Side-chain changes in a minibinder for 5-formyltetrahydrofolate cyclo-ligase

The target is 5-formyltetrahydrofolate cyclo-ligase from Bacteroidales.

Target sequence: MSNIQEDKNRLRKKISSIKNEYNKEELERRSQEVLDVLELTGVFQSAKTIFIYNSMEDEVKTSDFIRKWEKEKDFYTPVVKGDEIIFRQCNINTQLKESSFGIQEPIGENFSDYSKVDLVIVPGLAFDRKKNRMGRGKGYYDRFLPKLTAPKMGICFEFQLFDTIPSDKNDIKMDYIVSENEFIW

Starting binder sequence: MSDDEFQAEMAQIGLALERRIKDDDAAGELSDATVRRQRRAVNAFMTAFREFTKARRELAQAGGGDRERRERDVRRARRRVEEALEDLLEALR

Computed backbone of the complex, before any changes:
């Protein structure tokens, strides 16, 4: 049997290689296509309080999407604190600070009542059709997501969506996955 | 109805029917095969609707030489939304 961690590392290398074939403008165009699918879903449309992320350059770009919906949705984005993440409001009035990892992090009060979250939109390196998720390997979301009862929506480019991916019992499944071509629910 | 009104109405209908399928599935009264069939019909409707909104965006950006073709694309995409809605309603029966 293959070592699950070795299989994950092999998949991480494959995805990194695929991403290098796309320039920034193409990923931004595909990001709009992914988000066009996302906004048609009922789970997004009915959500008011939404945890989302501030994207790295090789992720589905979220900044324009947050701006588009901020009058109708209350968005919160993560801040890394030690081995954990916390969430703070992110809107046009929010000051951002760049983390040591190059990710924009909101300045403000920490979100406190997780029972009030309606939807969490989750990045990842890979997803599969059984709703497994593989992240970058730091475990931030895998440790955080059990704190929520809200539905978990993974968003990704189609090339990050596989029939199966390596997974183990500590990995958190999504409730939904969206790519530019698919809504898995 | 206008394309604007159609777009708004189809968005609301899609949301209502998605919610109905989720509620029926959570109630445990549907077979797995029925749930999969209904979800495929919702996904087909969403695809048709997204293609309709894309066609409208392309028409809005069209130059004079493209306009008539883009108008035909919008009319065709609208009919496909209507057909997908009919199929979705049938899957819910």
């Amino acid at each position: 049997m293959s070592n699950i961690q070795e299989d994950k590392n092999r998949l991480r290398k494959k995805i990194s290689s695929i991403k290098n074939e796309y320039n920034k403008e193409e990923l931004e165009r595909r990001s709009q296509e992914v988000l066009d699918v996302l906004e048609l879903t009922g789970v997004f449309q009915s959500a008011k309080t939404i945890f989302i992320y501030n994207s790295m350059e090789d992720e589905v770009k979220t900044s324009d999407f947050i701006r588009k919906w901020e009058k109708e949705k209350d968005f919160y984005t993560p801040v890394v604190k030690g081995d954990e993440i916390i969430f703070r409001q992110c809107n046009i009035n929010t000051q951002l600070k760049e983390s040591s990892f190059g990710i924009q992090e909101p300045i403000g009060e920490n979100f406190s009542d997780y029972s009030k979250v309606d939807l969490v939109i989750v990045p990842g390196l890979a997803f599969d059709r059984k709703k497994n998720r593989m992240g970058r390997g730091k475990g931030y979301y895998d440790r955080f997501l059990p704190k929520l009862t809200a539905p978990k929506m993974g968003i990704c480019f189609e090339f990050q969506l596989f029939d199966t991916i390596p997974s183990d019992k500590n990995d958190i499944k999504m409730d939904y996955i969206v790519s530019e071509n698919e809504f898995i629910w | 109805m206008s394309d604007d009104e159609f777009q708004a109405e189809m968005a609301q209908i899609g949301l209502a029917l998605e919610r109905r399928i989720k509620d029926d599935d959570a109630a445990g009264e549907l077979s797995d095969a029925t749930v999969r069939r209904q979800r495929r019909a919702v996904n087909a409707f969403m695809t048709a609707f997204r293609e309709f909104t894309k066609a409208r965006r392309e028409l809005a950006q069209a130059g004079g030489g493209d306009r008539e073709r883009r108008e035909r694309d919008v009319r065709r995409a609208r009919r496909r939304v209507e057909e997908a809605l009919e199929d979705l309603l049938e899957a819910l029966r």

Every structure and effect on binding described here is a prediction from a computer model, not a measurement.

Step 1 is Val42Asp, for which the model expects greatly diminished binding. Val42, in the binder's second helix, rests against target Trp185, whereas the variant has no reliable bound pose. The likely cause is the cost of burying a carboxylate against an aromatic ring. The starting design remains the incumbent, the best so far, on which the next variant is built and against which it is judged.

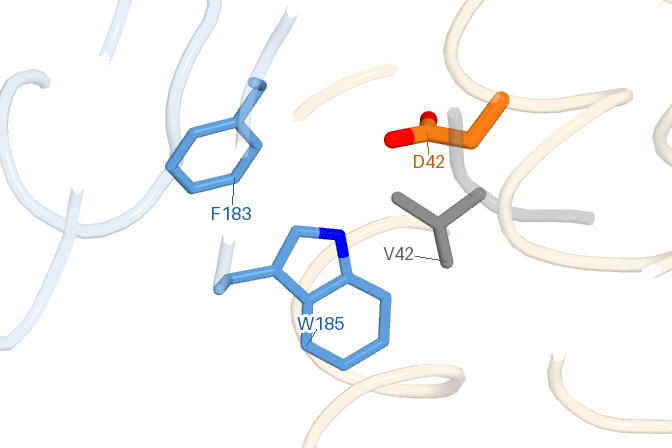
Val42Asp, with the old side chain in gray, the new one in orange, and target Phe183 and Trp185 in blue. Only one of the repeated predictions is pictured each time, with dashes for its possible hydrogen bonds; some don't hold up in repeat predictions, and the text doesn't count them.

In step 2, Arg39Met and Arg57Leu probably leave the binder holding far less tightly, by the model's estimate. In the second helix, Arg39 lies against target Trp185 and hydrogen-bonds to its backbone, while Arg57 forms a salt bridge with target Asp36. Nonpolar side chains can make neither polar link, and the model cannot place the variant with confidence. Either mutation could be responsible, and both are dropped.

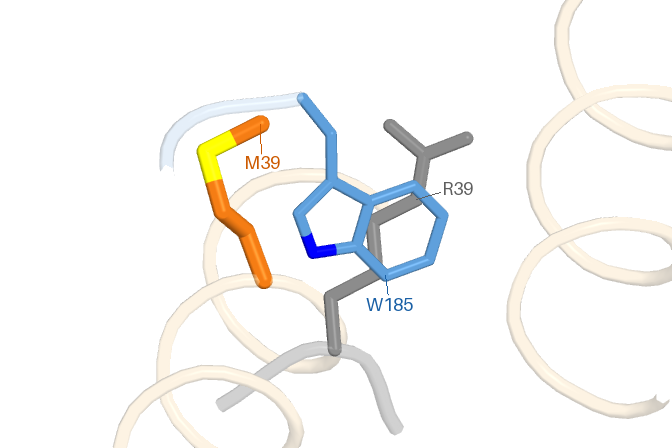
Arg39Met beside target Trp185.

Swapping in Glu18His and Met46Ile at step 3 is predicted to give a much weaker binder. Glu18, in the first helix, hydrogen-bonds to the backbone of target Gly42 and touches Trp185. Binder Met46 lies against target Leu40 and Phe183. No dependable pose remains, perhaps because a ring and a branched side chain lack the reach of the flexible originals. The incumbent stands.

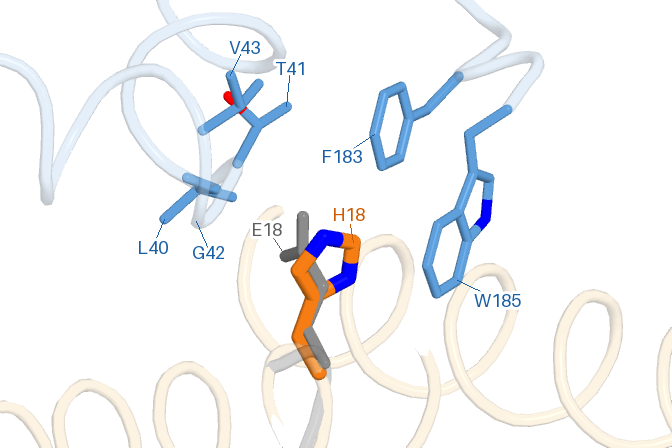
Glu18His, with the variant laid onto the earlier design's pose, near target Gly42, Phe183 and Trp185.

Given Lys22Met in step 4, the model expects greatly improved binding. Lys22, in the first helix, hydrogen-bonds to target Tyr176 and touches Trp185. Methionine gives up that bond but nestles against target Tyr176, Phe183 and Trp185, suggesting that this aromatic cluster prefers a flexible, uncharged partner. This variant becomes the incumbent.

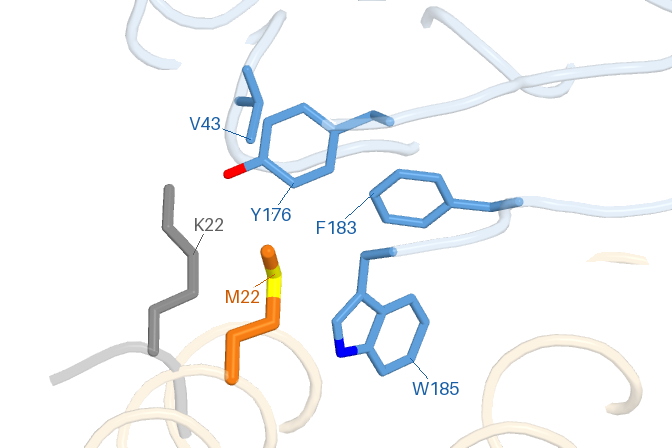
Lys22Met among target Val43, Tyr176, Phe183 and Trp185.

In step 5, Leu15Lys and Met22Tyr are likely to loosen the modelled binding severely. Leu15, in the first helix, touches target Gln45, and binder Met22 meets the aromatic cluster. The variant cannot be placed reliably. Tyrosine may be too bulky, or the new charge may be unwelcome, and neither is kept.

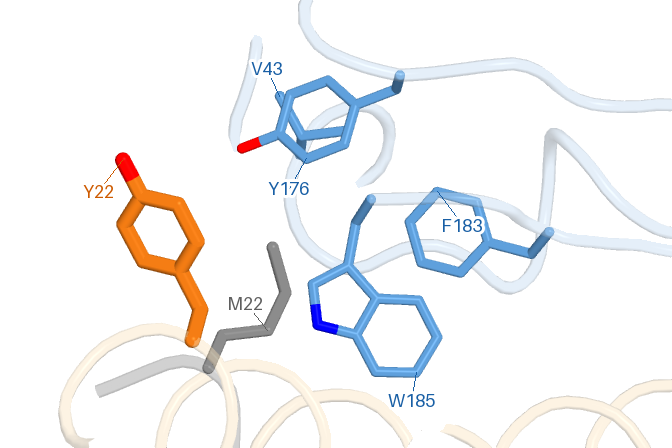
Met22Tyr among target Val43, Tyr176, Phe183 and Trp185.

Introducing Val42Phe at step 6 yields a much weaker binder in the prediction. Valine touches only target Trp185, while phenylalanine also reaches Phe183, and binder Glu18 gains a hydrogen bond to the backbone of target Val43. These added contacts do not explain the decline. The incumbent keeps valine.

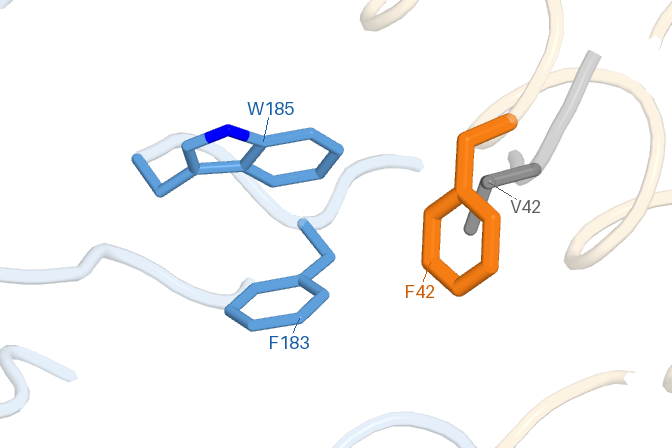
Val42Phe beside target Phe183 and Trp185.

With Glu18Lys in step 7, the model expects sharply diminished binding. Glu18 lies against target Thr41 and Phe183 and hydrogen-bonds to the Gly42 backbone, but the lysine variant has no trustworthy pose and is discarded. A carboxylate can accept a hydrogen bond from a backbone amide and lysine cannot, which may account for the loss.

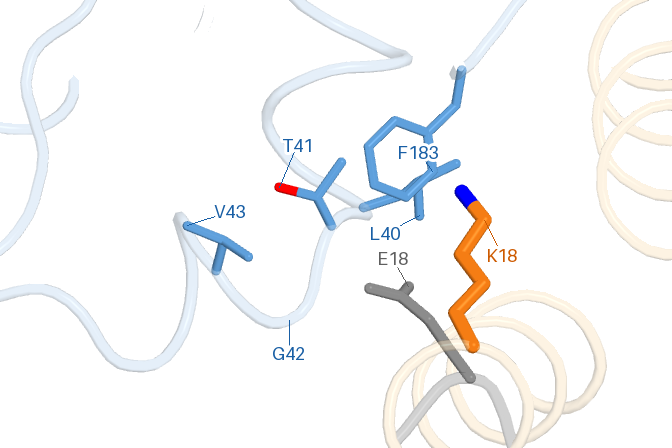
Glu18Lys near target Thr41, Gly42 and Phe183.

In step 8, Arg50Ala probably leaves the modelled complex far less tightly bound. Arg50, in the second helix, stretches across target Asp36, Val37 and Leu40 and hydrogen-bonds to the Glu180 backbone. Alanine only grazes the first three and loses the bond. Binder Thr47 gains a bond to the backbone of target Asn181, apparently too little compensation, and the incumbent stands.

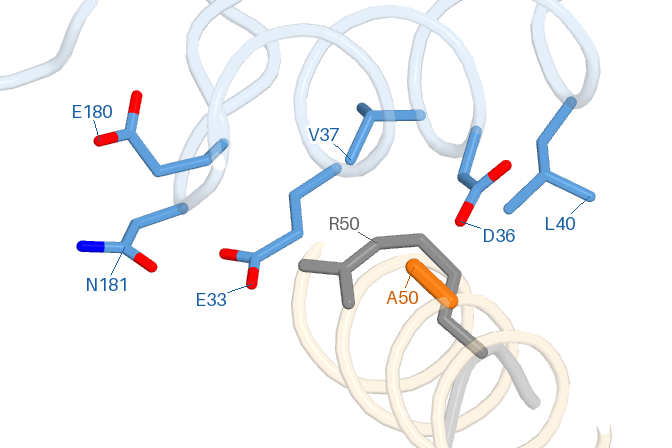
Arg50Ala near target Asp36, Val37, Leu40 and Glu180.

Swapping in Thr47Lys at step 9 is predicted to give a stronger binder. Thr47, in the second helix, just brushes target Asn181, and lysine makes no persistent contact, so the contacts offer no explanation. Longer-range attraction to acidic target residues such as Glu180 and Glu182 is one possibility. Lys47 is carried forward.

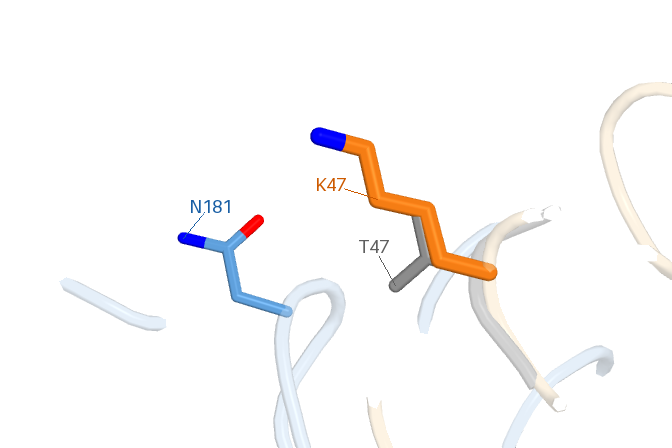
Thr47Lys beside target Asn181.

Given Val42Phe and Phe49Gln in step 10, the model expects improved binding. Phe42 again reaches target Phe183 as well as Trp185, and Gln49, further along the binder's second helix, preserves the contact with target Leu40. Binder Arg50 shifts into a salt bridge with target Glu33. Since Val42Phe alone was strongly unfavorable, its effect seems to depend on binder Gln49, Lys47 or both. The pair joins the incumbent.

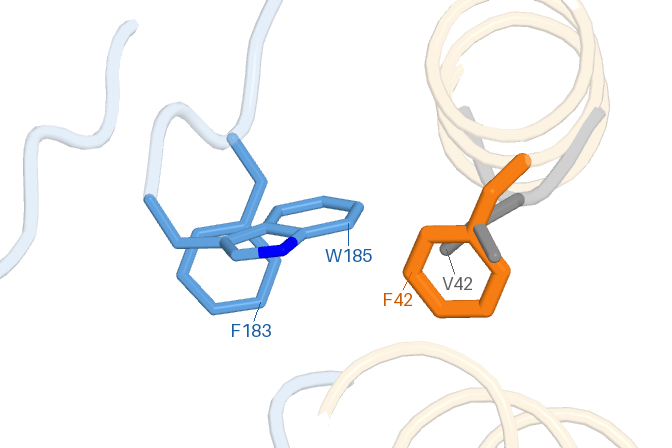
Val42Phe with target Phe183 and Trp185.

In step 11, Ala11Leu, Asp25Glu and Arg50Ala probably tighten binding, according to the model. In the first helix, Ala11 scarcely reaches target Leu40, whereas leucine settles against Leu40 and Gln45. Binder Glu25 retains the hydrogen bond that aspartate made to target Trp185. Removing Arg50 sacrifices its salt bridge and its bonds to the target's Glu180 backbone and Asn181, but binder Lys47 now takes over both bonds. That handover may explain why alanine is tolerated here and was not in step 8. All three mutations are kept, though none can be credited alone.

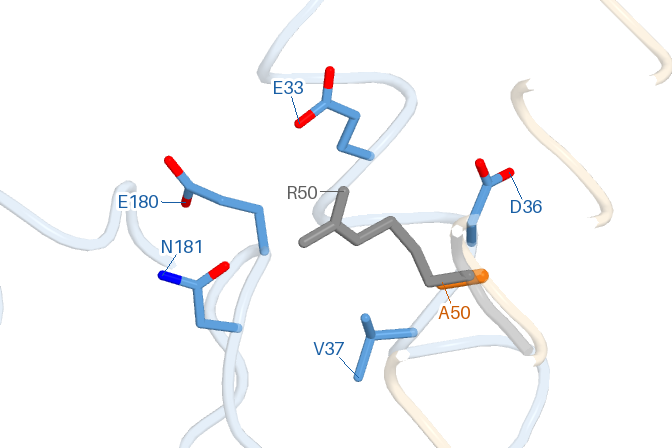
Arg50Ala near target Glu33, Val37, Glu180 and Asn181.

Introducing Leu15Gly, Met22Ser and Glu25Lys at step 12 yields a weaker binder in the prediction. Glycine loses contact with target Gln45, serine leaves target Phe183 and hardly reaches Trp185, and lysine loses the hydrogen bond to that tryptophan. Binder Lys47 also releases target Glu180 and Asn181. Any of these losses could contribute, and the set is rejected.

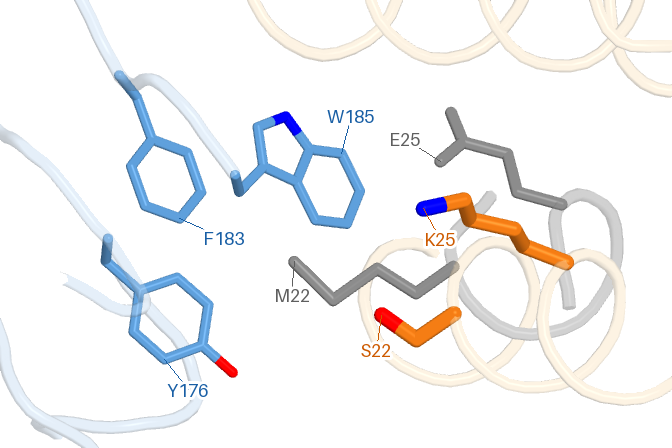
Met22Ser and Glu25Lys near target Tyr176, Phe183 and Trp185.

With Gln49Thr in step 13, the model expects essentially unaltered binding. Threonine touches target Leu40 as glutamine does, and a lost contact between binder Thr53 and target Asp36 has little apparent cost. The incumbent retains Gln49.

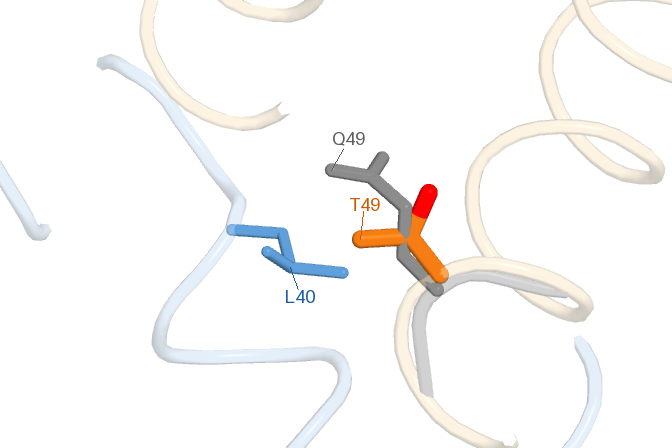
Gln49Thr beside target Leu40.

In step 14, Gln49Ala probably leaves the modelled binding about as tight as before. Even alanine reaches target Leu40, suggesting that the glutamine amide contributes little. The incumbent is unchanged.

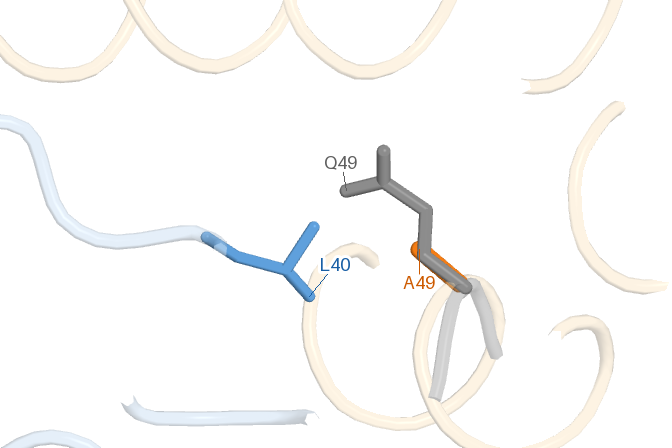
Gln49Ala beside target Leu40.

Swapping in Met22Leu, Lys54Tyr and Arg57Tyr at step 15 is predicted to give a weaker binder. Leucine keeps contact with target Trp185 but loses Phe183. In the binder's second helix, Lys54 and Arg57 form salt bridges with target Glu33 and Asp36, respectively. Tyr54 instead touches target Arg29, and Tyr57 finds no lasting partner. Lost charge pairing and poorer packing are both plausible causes, and the mutations are dropped.

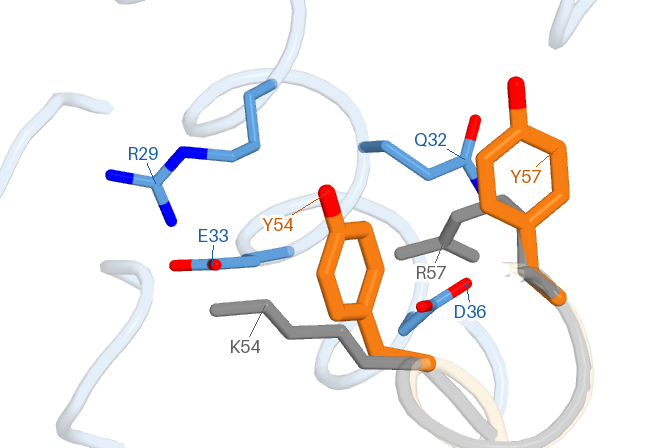
Lys54Tyr and Arg57Tyr near target Arg29, Gln32, Glu33 and Asp36.

Given Ala50Leu in step 16, the model expects diminished binding. Leucine presses against target Asp36, Val37 and Leu40, which alanine only skims. However, binder Glu18 and Met22 lose target Phe183, and binder Glu25 loses its bond to target Trp185. A branched side chain here may improve local packing at the expense of the fit elsewhere. Ala50 stays.

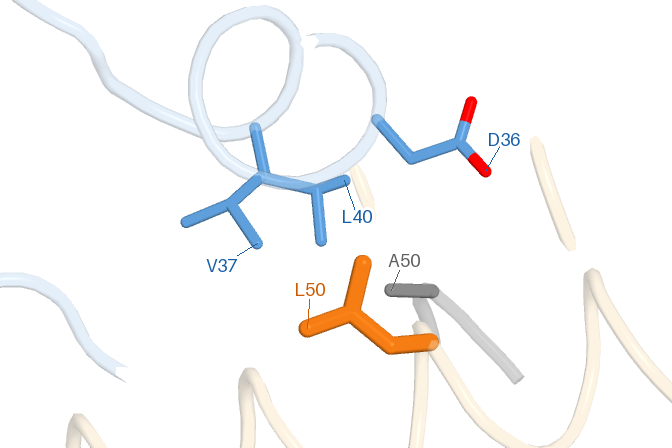
Ala50Leu near target Asp36, Val37 and Leu40.

In step 17, Glu71Ala likely leaves the binder holding about as tightly, by the model's estimate. The position lies in the third helix, where neither side chain makes sustained contact with the target. The incumbent stands.

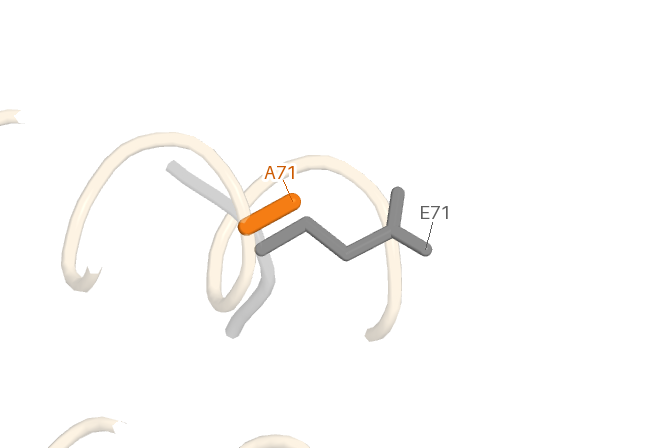
Glu71Ala, with no target residue close enough to be drawn.

Introducing Arg39Phe at step 18 is predicted to give a roughly equal binder. Phenylalanine loses the hydrogen bond to the backbone of target Trp185 but lies against both Ile184 and Trp185, so added packing may offset the missing bond. Arg39 is retained.

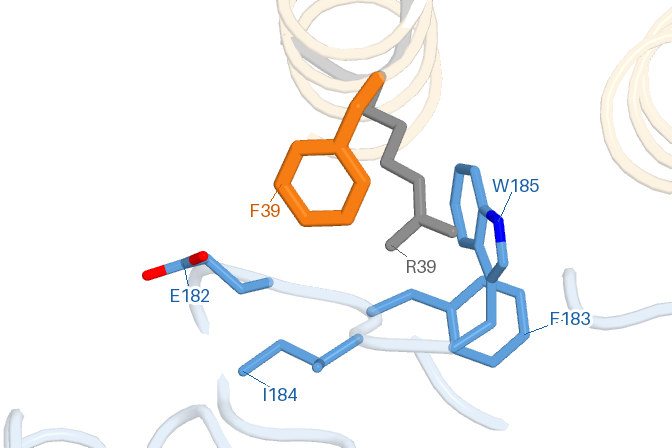
Arg39Phe near target Glu182, Phe183, Ile184 and Trp185.

The best design overall is the incumbent from step 11, which is predicted to bind far better than the start and has a confidently modelled interface. It carries Ala11Leu, Lys22Met, Asp25Glu, Val42Phe, Thr47Lys, Phe49Gln and Arg50Ala.

Final binder sequence: MSDDEFQAEMLQIGLALERRIMDDEAAGELSDATVRRQRRAFNAFMKAQAEFTKARRELAQAGGGDRERRERDVRRARRRVEEALEDLLEALR

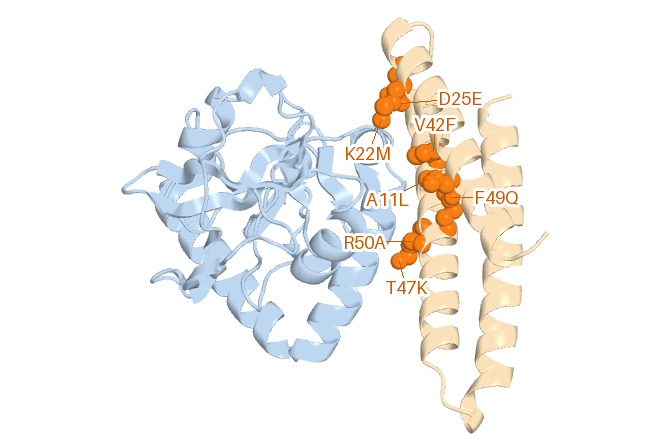
The final complex, with the target in pale blue, the binder in pale orange, and side chains that differ from the start as orange spheres.

The predictions favor a binder that covers target Phe183 and Trp185 with nonpolar side chains, supplied here by Ile21, Met22, Phe42 and Met46. Flexible methionine at binder position 22 has the clearest support. At position 42, aspartate is best avoided, and phenylalanine suits only some backgrounds. Binder Leu11 and Leu15 extend the packing toward target Leu40 and Gln45.

Around this core, the predictions favor polar partners: binder Glu18 for the backbone of target Gly42, Glu25 for target Trp185, Asn43 for the backbone of target Phe183, and Lys47 for target Glu180 and Asn181. Positive side chains at binder positions 54 and 57 complement target Glu33 and Asp36, although neither was varied alone. Binder position 39 accepts arginine or phenylalanine, and position 49 accepts glutamine, threonine or alanine. The predictions disfavor reversing the charge at binder position 18, placing leucine at position 50, and removing Arg50 when no other side chain can take over its bond to target Glu180.